# Mutations in a minibinder designed against RPABC3

Target sequence: MSTDNILFQDIFDIKDLDPQGKRFDRVSRLVARSENYEMDLTLDFNAEIYPLKVGEKFSLVLASSLSLEANANSSGVEKKESWRERAPGERDLSDEYEYVMFGKVYRYEDSNKGASAGQQVSVYVSYGGLLMCLEGDYRHLQNLTVGENIYLLIRK

Starting binder sequence: MEEKEFKDKEEFVEYAYENYGIPPERMLDPDDLGEFDAKSKKITIQLYYDEEKGKYIAKEKKQ

Backbone model:
Amino acid sequence: MSTDNILFQDIFDIKDLDPQGKRFDRVSRLVARSENYEMDLTLDFNAEIYPLKVGEKFSLVLASSLSLEANANSSGVEKKESWRERAPGERDLSDEYEYVMFGKVYRYEDSNKGASAGQQVSVYVSYGGLLMCLEGDYRHLQNLTVGENIYLLIRK
Amino acid sequence: MEEKEFKDKEEFVEYAYENYGIPPERMLDPDDLGEFDAKSKKITIQLYYDEEKGKYIAKEKKQ
């Protein structure tokens, strides 16, 4: 499979769930740390349909497109139709994952957490009101652009 | 598959809050309503605006 549409990929270890208390019946907030790149992740997700727990690991992919073949080339038009109205039997990237959300990058800023060497950034994405913050070294997050739509894909 | 249509954004946002727990203050841009789908093999939930119909759509399909 081509990875031209992959914007970010890592494995996260869940450290906490709902650290400030559960506020909604169907949605939980996870806090996780990446295994390889020292990324900190905070992510809202629908825990009713995709339960996760502290101590679990999951693979996280951020992608610009779900297409596996000729439809995989670009942004724009297919973003509004790409995953909701698939032809019966048509396959896409989501078939390899267990939980998928579609949203928009709305904020990208310097975080300078810890005041250490290396540039730290925070990237914020909204998936229809379910929020993500991904924080870490800018070198691993530079393919994410404010205003662009992205897919989040998770599997254990 | 269950589908609900809403012409009024405020009704749609309230429906999403009551049924899926999405806070109204977290919907950042009316024109950029996200879609989400849990491929856990149990359920697909899609919340979006249909420009051709001029309506907000909430779809739920259980497997």

The target is RPABC3, a subunit shared by eukaryotic RNA polymerases I, II and III, and the binder is a 63-residue miniprotein. The site includes the target strand residues from Glu98 to Lys104, the turn at Gly128 and Gly129, and loops bearing Phe24, Arg26, Ile49 and Trp83. All structures and effects on binding described here are computed, not measured.

Each mutant is made from, and compared with, the best design so far, called the incumbent. The first incumbent is the starting design, which cannot be placed reliably on the target. Mutations always refer to the binder.

(1) F36M replaces an aromatic ring in the binder's second strand with a flexible thioether. Without a reliable pose, Phe36 has no assignable partners. Predicted binding is essentially unchanged, and the starting design is kept. The mutant is also placed uncertainly, so it says little about what this position needs.

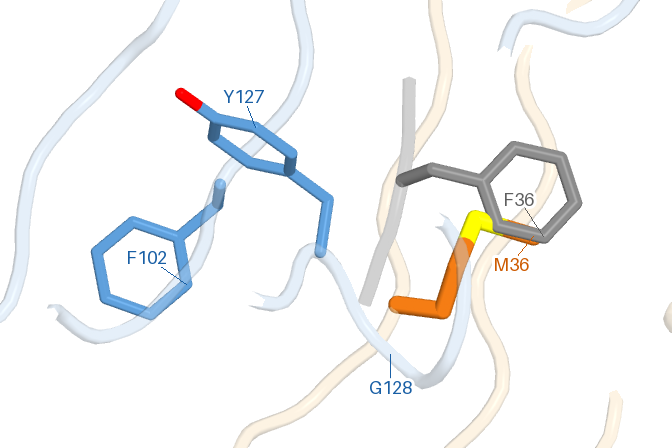
F36M near target Phe102, Tyr127 and Gly128, with the earlier binder overlaid on the new pose (old side chain gray, new side chain orange, target residues blue). Here and below, any dashes link polar atoms that lie close in one sampled model; some don't hold up in repeat predictions, and the text doesn't count them.

(2) K39L removes a positive charge from the second strand, and Q46E adds a negative one to the third. Neither original residue has defined contacts. The pair is expected to hurt and is discarded. The complex remains ill-defined, leaving no structural explanation and no way to separate the mutations.

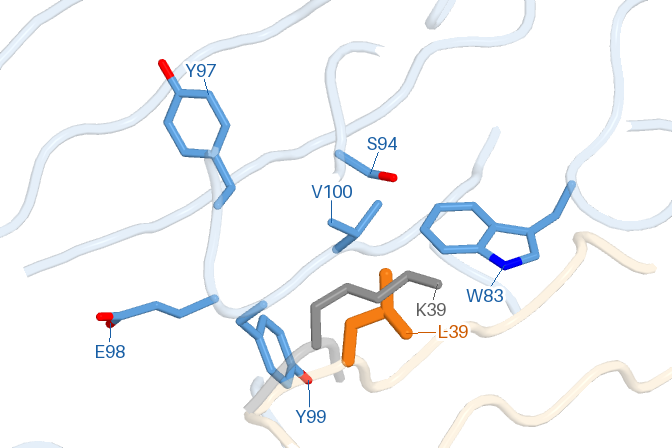
K39L with target Trp83, Ser94 and Tyr97 to Val100.

(3) L28S exchanges a hydrophobic loop residue, whose partners are likewise unknown, for a small polar one. There is neither a predicted gain nor a loss, and Leu28 stays. The binder still has no dependable orientation on the target.

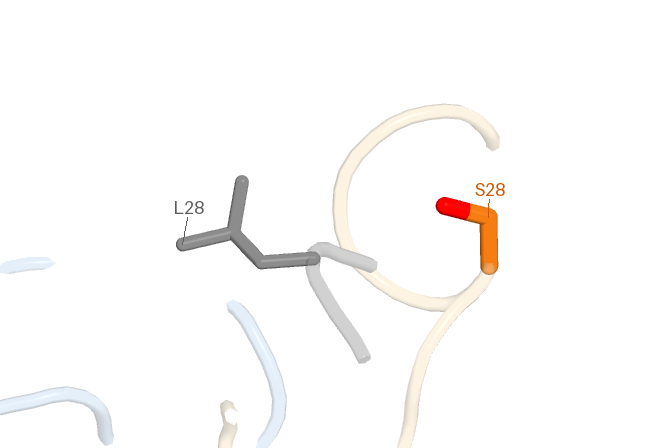
L28S, with the earlier binder overlaid on the new pose and no target residue near enough to draw.

(4) P23Y and K59W put large aromatic side chains into a loop and the fourth strand, again at positions with no assignable contacts. Predicted binding stays about level, so the incumbent stands. Extra aromatic surface at these positions does not settle the pose.

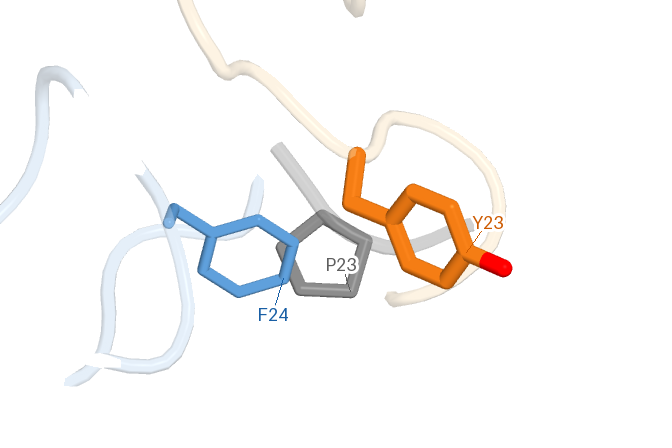
P23Y beside target Phe24.

(5) D37L replaces a carboxylate in the second strand with a hydrophobic side chain, while I43V trims a residue in the third. Neither Asp37 nor Ile43 has known partners. The result is a predicted gain, and this mutant becomes the incumbent. The binder now adopts a defined pose, in which its Leu37 lies against target Trp83 and Phe102 and its Val43 makes no consistent contact. D37L is the likelier cause, since leucine can cover aromatic surface where aspartate would be costly to strip of water, although the mutations are not tested apart.

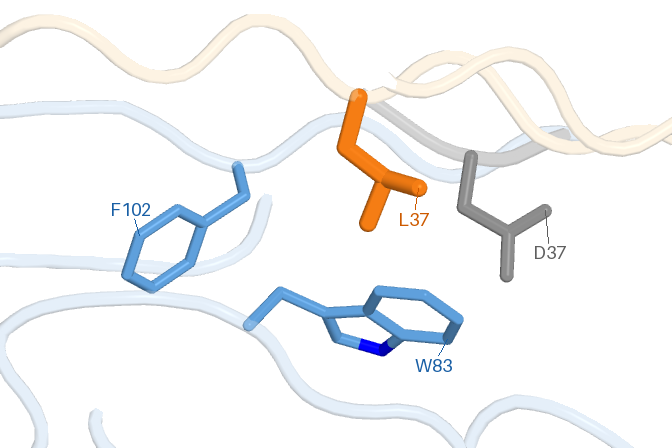
D37L with target Trp83 and Phe102, the earlier binder overlaid on the new pose.

(6) P30S alters a loop proline that has no regular partner, and L37Y enlarges the residue resting on target Trp83 and Phe102. The predicted effect is neutral, and neither is retained. Binder Ser30 stays out of contact. Binder Tyr37 meets the same aromatic residues, hydrogen-bonds to Trp83 and pairs its backbone with that of Phe102. Meanwhile binder Lys41 loses its bond to the backbone of target Asp95, and binder Lys61 its salt bridge to target Glu85. A ring evidently fits at position 37, but its new contacts may be offset by those given up.

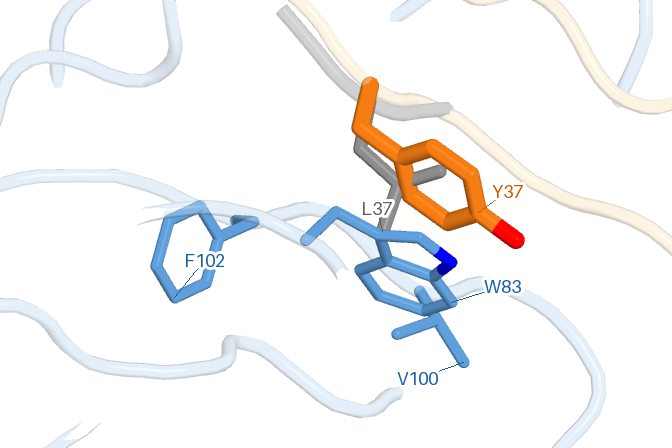
L37Y with target Trp83, Val100 and Phe102.

(7) F36Y adds a hydroxyl to the second-strand ring that now sits against target Gly128 and Leu130. Predicted binding is stronger, and the mutant takes over as incumbent. Tyr36 preserves that packing and forms a hydrogen bond to target Asn46. Because this is a single mutation, the gain belongs to the hydroxyl, which probably reaches a polar partner without displacing the ring.

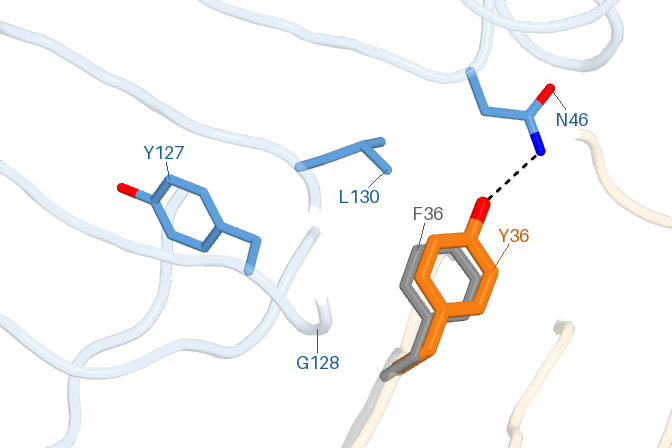
F36Y with target Asn46, Tyr127, Gly128 and Leu130.

(8) R26H changes a binder loop residue that leans on target Gly129. It comes with Y36M, which removes the phenol contacting target Asn46, Gly128 and Leu130. Together they give a predicted loss and are dropped. Binder His26 hydrogen-bonds to the Gly129 backbone and also reaches target Leu131, whereas binder Met36 retains only Gly128. Since position 26 gains contacts, removal of the tyrosine is the more plausible cause.

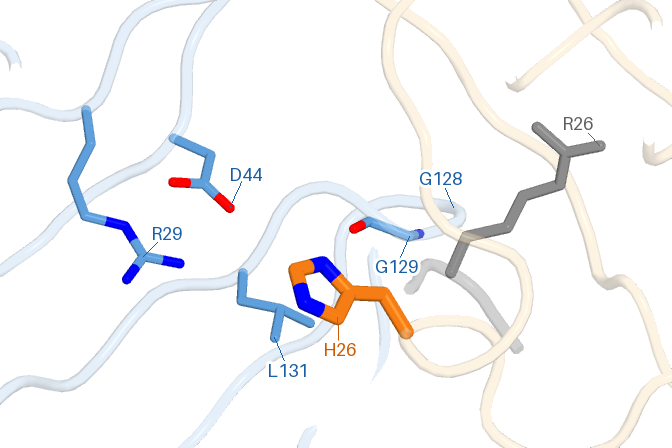
R26H with target Arg29, Asp44, Gly128, Gly129 and Leu131.

(9) Y36F removes the hydroxyl bonded to target Asn46, and L37F puts a ring in place of the leucine on target Trp83 and Phe102. Predicted binding is about the same, leaving the incumbent in place. Binder Phe36 keeps its packing but not the hydrogen bond, while binder Phe37 extends to target Val100 and Met101. Given mutant 7, broader packing at position 37 may be compensating for the missing hydroxyl.

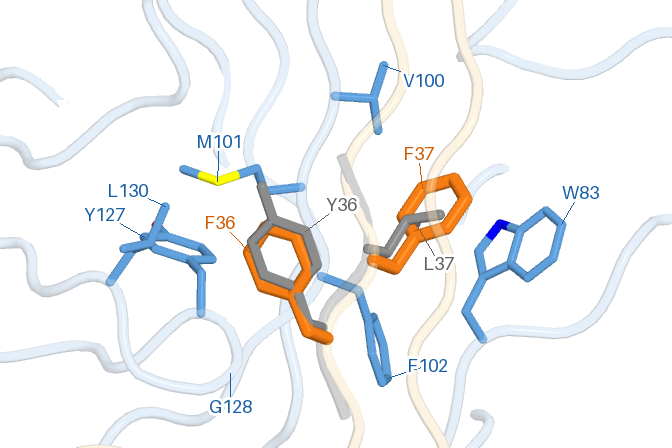
Y36F and L37F with target Trp83, Val100 to Phe102, Tyr127, Gly128 and Leu130.

(10) E35Y replaces a loop glutamate that lies against target Ser82 and Phe102 and hydrogen-bonds to the Trp83 backbone. L37K introduces a charge where leucine covers Trp83 and Phe102. This combination is expected to hurt badly and is rejected. Binder Tyr35 keeps the packing but trades the Trp83 bond for backbone pairing with Phe102. Binder Lys37 still touches Trp83 and pairs with the backbone of target Val100, but leaves Phe102. Further along, binder Lys41 lets go of the backbone at target Asp95 and Tyr97. A charge on the aromatic patch is a likely penalty, though losing the glutamate may also matter.

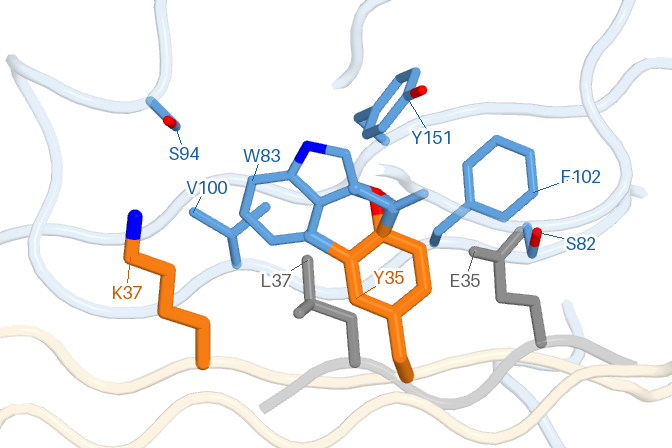
E35Y and L37K with target Ser82, Trp83, Val100 and Phe102, the earlier binder overlaid on the new pose.

(11) P23M changes the loop proline resting on target Phe24, and K61E reverses the charge of the fourth-strand lysine paired with target Glu85. Predicted binding is weaker, so the incumbent remains. Neither new side chain holds a steady contact with the target. The lost proline packing and the lost salt bridge could each contribute, and a glutamate would tend to be repelled by Glu85.

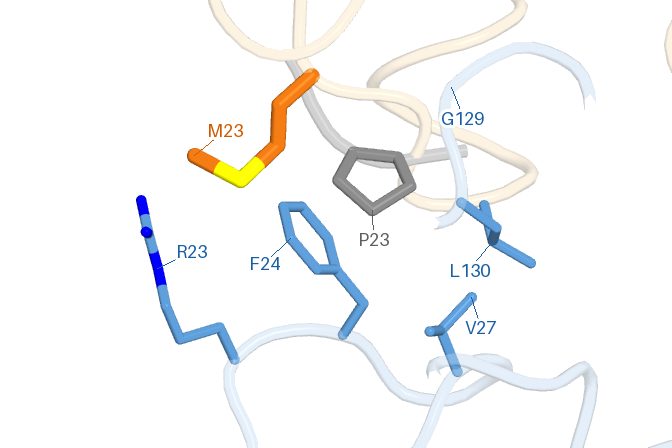
P23M with target Arg23, Phe24, Val27, Gly129 and Leu130.

(12) Y36L substitutes a branched aliphatic residue for the tyrosine at target Asn46, Gly128 and Leu130. K41V shortens a loop lysine that bonds to the backbone of target Asp95 and Tyr97 and lies along Glu98. A large predicted loss follows, and the mutant is set aside. Binder Leu36 has no persistent contact, and binder Val41 only grazes Glu98. Both replacements lack the reach and polar tips of the originals, so the size of the loss probably reflects the release of separate anchors at once.

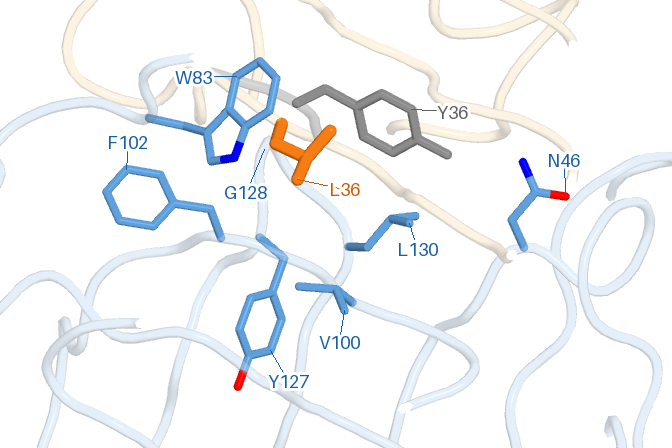
Y36L with target Asn46, Trp83, Val100, Phe102, Tyr127, Gly128 and Leu130.

(13) Y36M again removes the tyrosine bonded to target Asn46, this time alongside A38E. Binder Ala38, in the second strand, lightly touches target Asn46, Ile49, Tyr99, Val100 and Met101. Predicted binding is much weaker, and neither mutation is carried forward. Binder Met36 again contacts only target Gly128. Binder Glu38 hydrogen-bonds to Asn46 and Tyr99 and presses on Met101, but binder Lys41 loses its hold on the target backbone. The loss exceeds that of mutant 8, which shares Y36M, suggesting that a larger, charged residue suits this enclosed position poorly despite its new bonds.

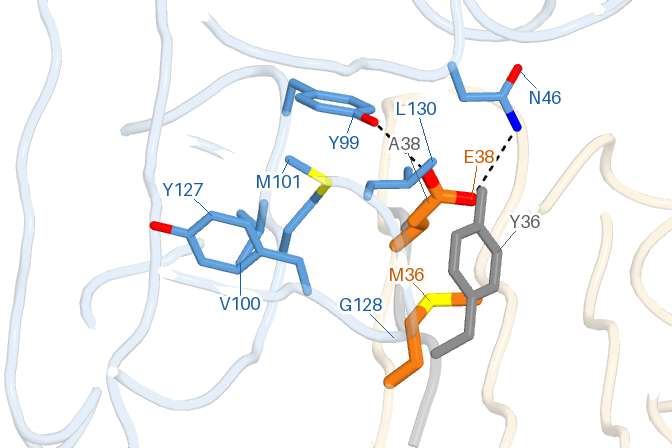
Y36M and A38E with target Asn46, Tyr99 to Met101, Tyr127, Gly128 and Leu130.

(14) I22D and P23A alter adjacent loop residues: Ile22 brushes target Gly128 and Leu130, and Pro23 sits on target Phe24. The change is expected to hurt and is not adopted. Binder Asp22 now only skims Phe24, and binder Ala23 only skims target Gly129. As in mutant 11, replacing the proline coincides with loss of the bond between the binder's Glu18 backbone and target Arg26. The proline may therefore help position this segment, though it is never mutated alone.

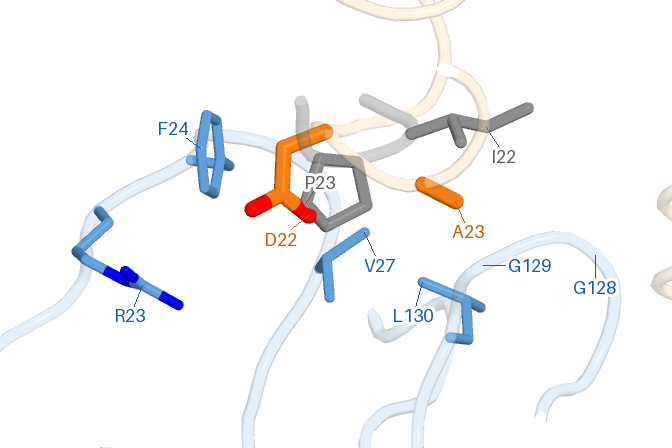
I22D and P23A with target Arg23, Phe24, Val27 and Gly128 to Leu130.

(15) D32L puts a hydrophobic residue in place of a loop aspartate with no stable target contact. L37M places a longer, unbranched side chain where leucine meets target Trp83 and Phe102. The predicted gain is large, making this the new incumbent. Binder Leu32 settles against target Tyr106, Ser126 and Leu131, and its backbone hydrogen-bonds to Ser126. Binder Met37 spans target Trp83, Val100, Met101 and Phe102 and pairs with the Phe102 backbone. The leucine seems to recruit a new patch while the methionine fills the existing one more fully, but their shares cannot be separated.

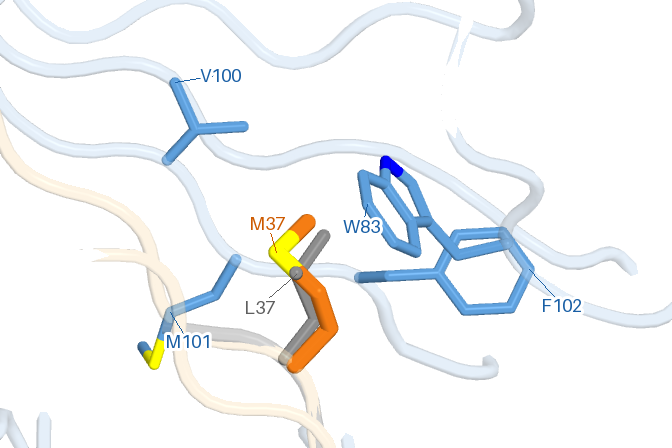
L37M with target Trp83, Val100, Met101 and Phe102.

(16) K39E reverses the charge of a second-strand lysine that hydrogen-bonds to target Ser94, pairs with the backbone of target Val100 and lies near the similarly charged target Arg86. I45W enlarges a third-strand residue in contact with target Ile49. Predicted binding is far weaker, and the incumbent is kept. The binder can no longer be placed with confidence, so there are no new contacts to interpret. Glutamate might seem a good partner for Arg86, but any such benefit may be outweighed by crowding from the tryptophan or disruption around Ser94.

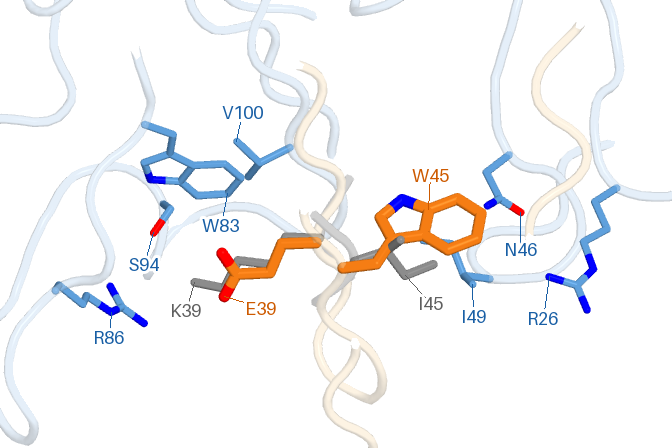
K39E and I45W with target Asn46, Ile49, Trp83, Arg86, Ser94 and Val100.

(17) N19R changes a first-helix residue whose backbone hydrogen-bonds to target Arg26, and Q46H changes a third-strand residue lying against target Trp83. The pair is expected to help, and the mutant becomes the incumbent. Binder Arg19 forms a salt bridge with target Glu48, although it also approaches the positive charge of target Arg26. Binder His46 stays on Trp83. Elsewhere, the binder's Pro30 backbone bonds to target Lys104 and its Leu33 meets target Phe102 and Gly103, while its own Arg26 loses a salt bridge to target Asp44. The new ion pair and closer loop packing may explain the gain, with neither mutation isolated.

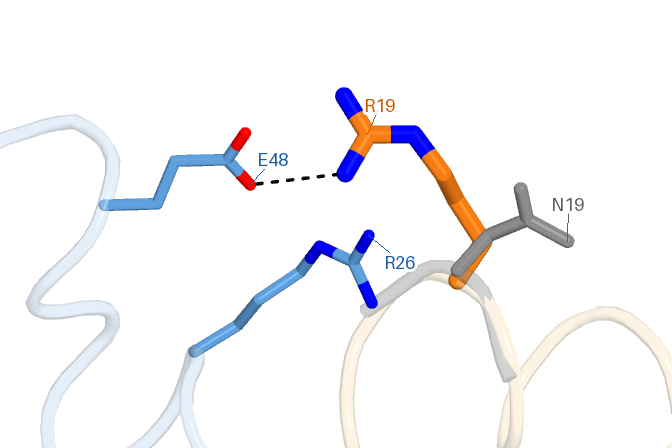
N19R with target Arg26 and Glu48.

The best design overall is mutant 17, which differs from the start by N19R, D32L, F36Y, D37M, I43V and Q46H. Its predicted binding is far stronger than that of the starting design, and its interface is modelled with confidence.

Final binder sequence: MEEKEFKDKEEFVEYAYERYGIPPERMLDPDLLGEYMAKSKKVTIHLYYDEEKGKYIAKEKKQ

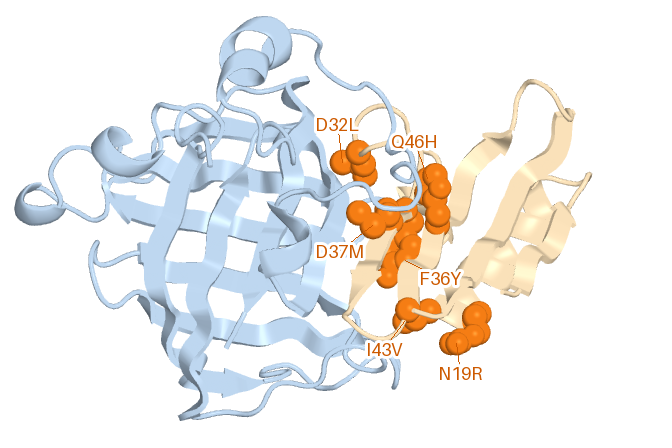
The final complex, with the target pale blue, the binder pale orange and the side chains that differ from the start shown as orange spheres.

Against this target, the predictions favor a binder strand that pairs with the target backbone at Val100 and Phe102, through binder positions 39 and 37 respectively. Position 37 calls for a hydrophobic side chain over target Trp83 and Phe102: the best design has methionine, and leucine and aromatic rings also appear to fit. Position 36 favors tyrosine, whose ring lies on target Leu130 while its hydroxyl reaches target Asn46. This is the only gain traced to a single mutation. Position 38 seems best kept small and uncharged.

Around that strand, on the evidence of paired mutations, the predictions favor leucine at position 32 against target Tyr106 and Ser126, and proline at 23. They also favor long charged side chains where polar partners are within reach: binder Glu35 and Lys41 for the target backbone, binder Arg19 for target Glu48, and binder Lys61 for target Glu85. Changes to avoid, because they accompany predicted losses, are charge at position 37 or 38, aliphatic replacements for the tyrosine at 36, a short side chain at 41, and charge reversal at 39 combined with a bulky ring at 45.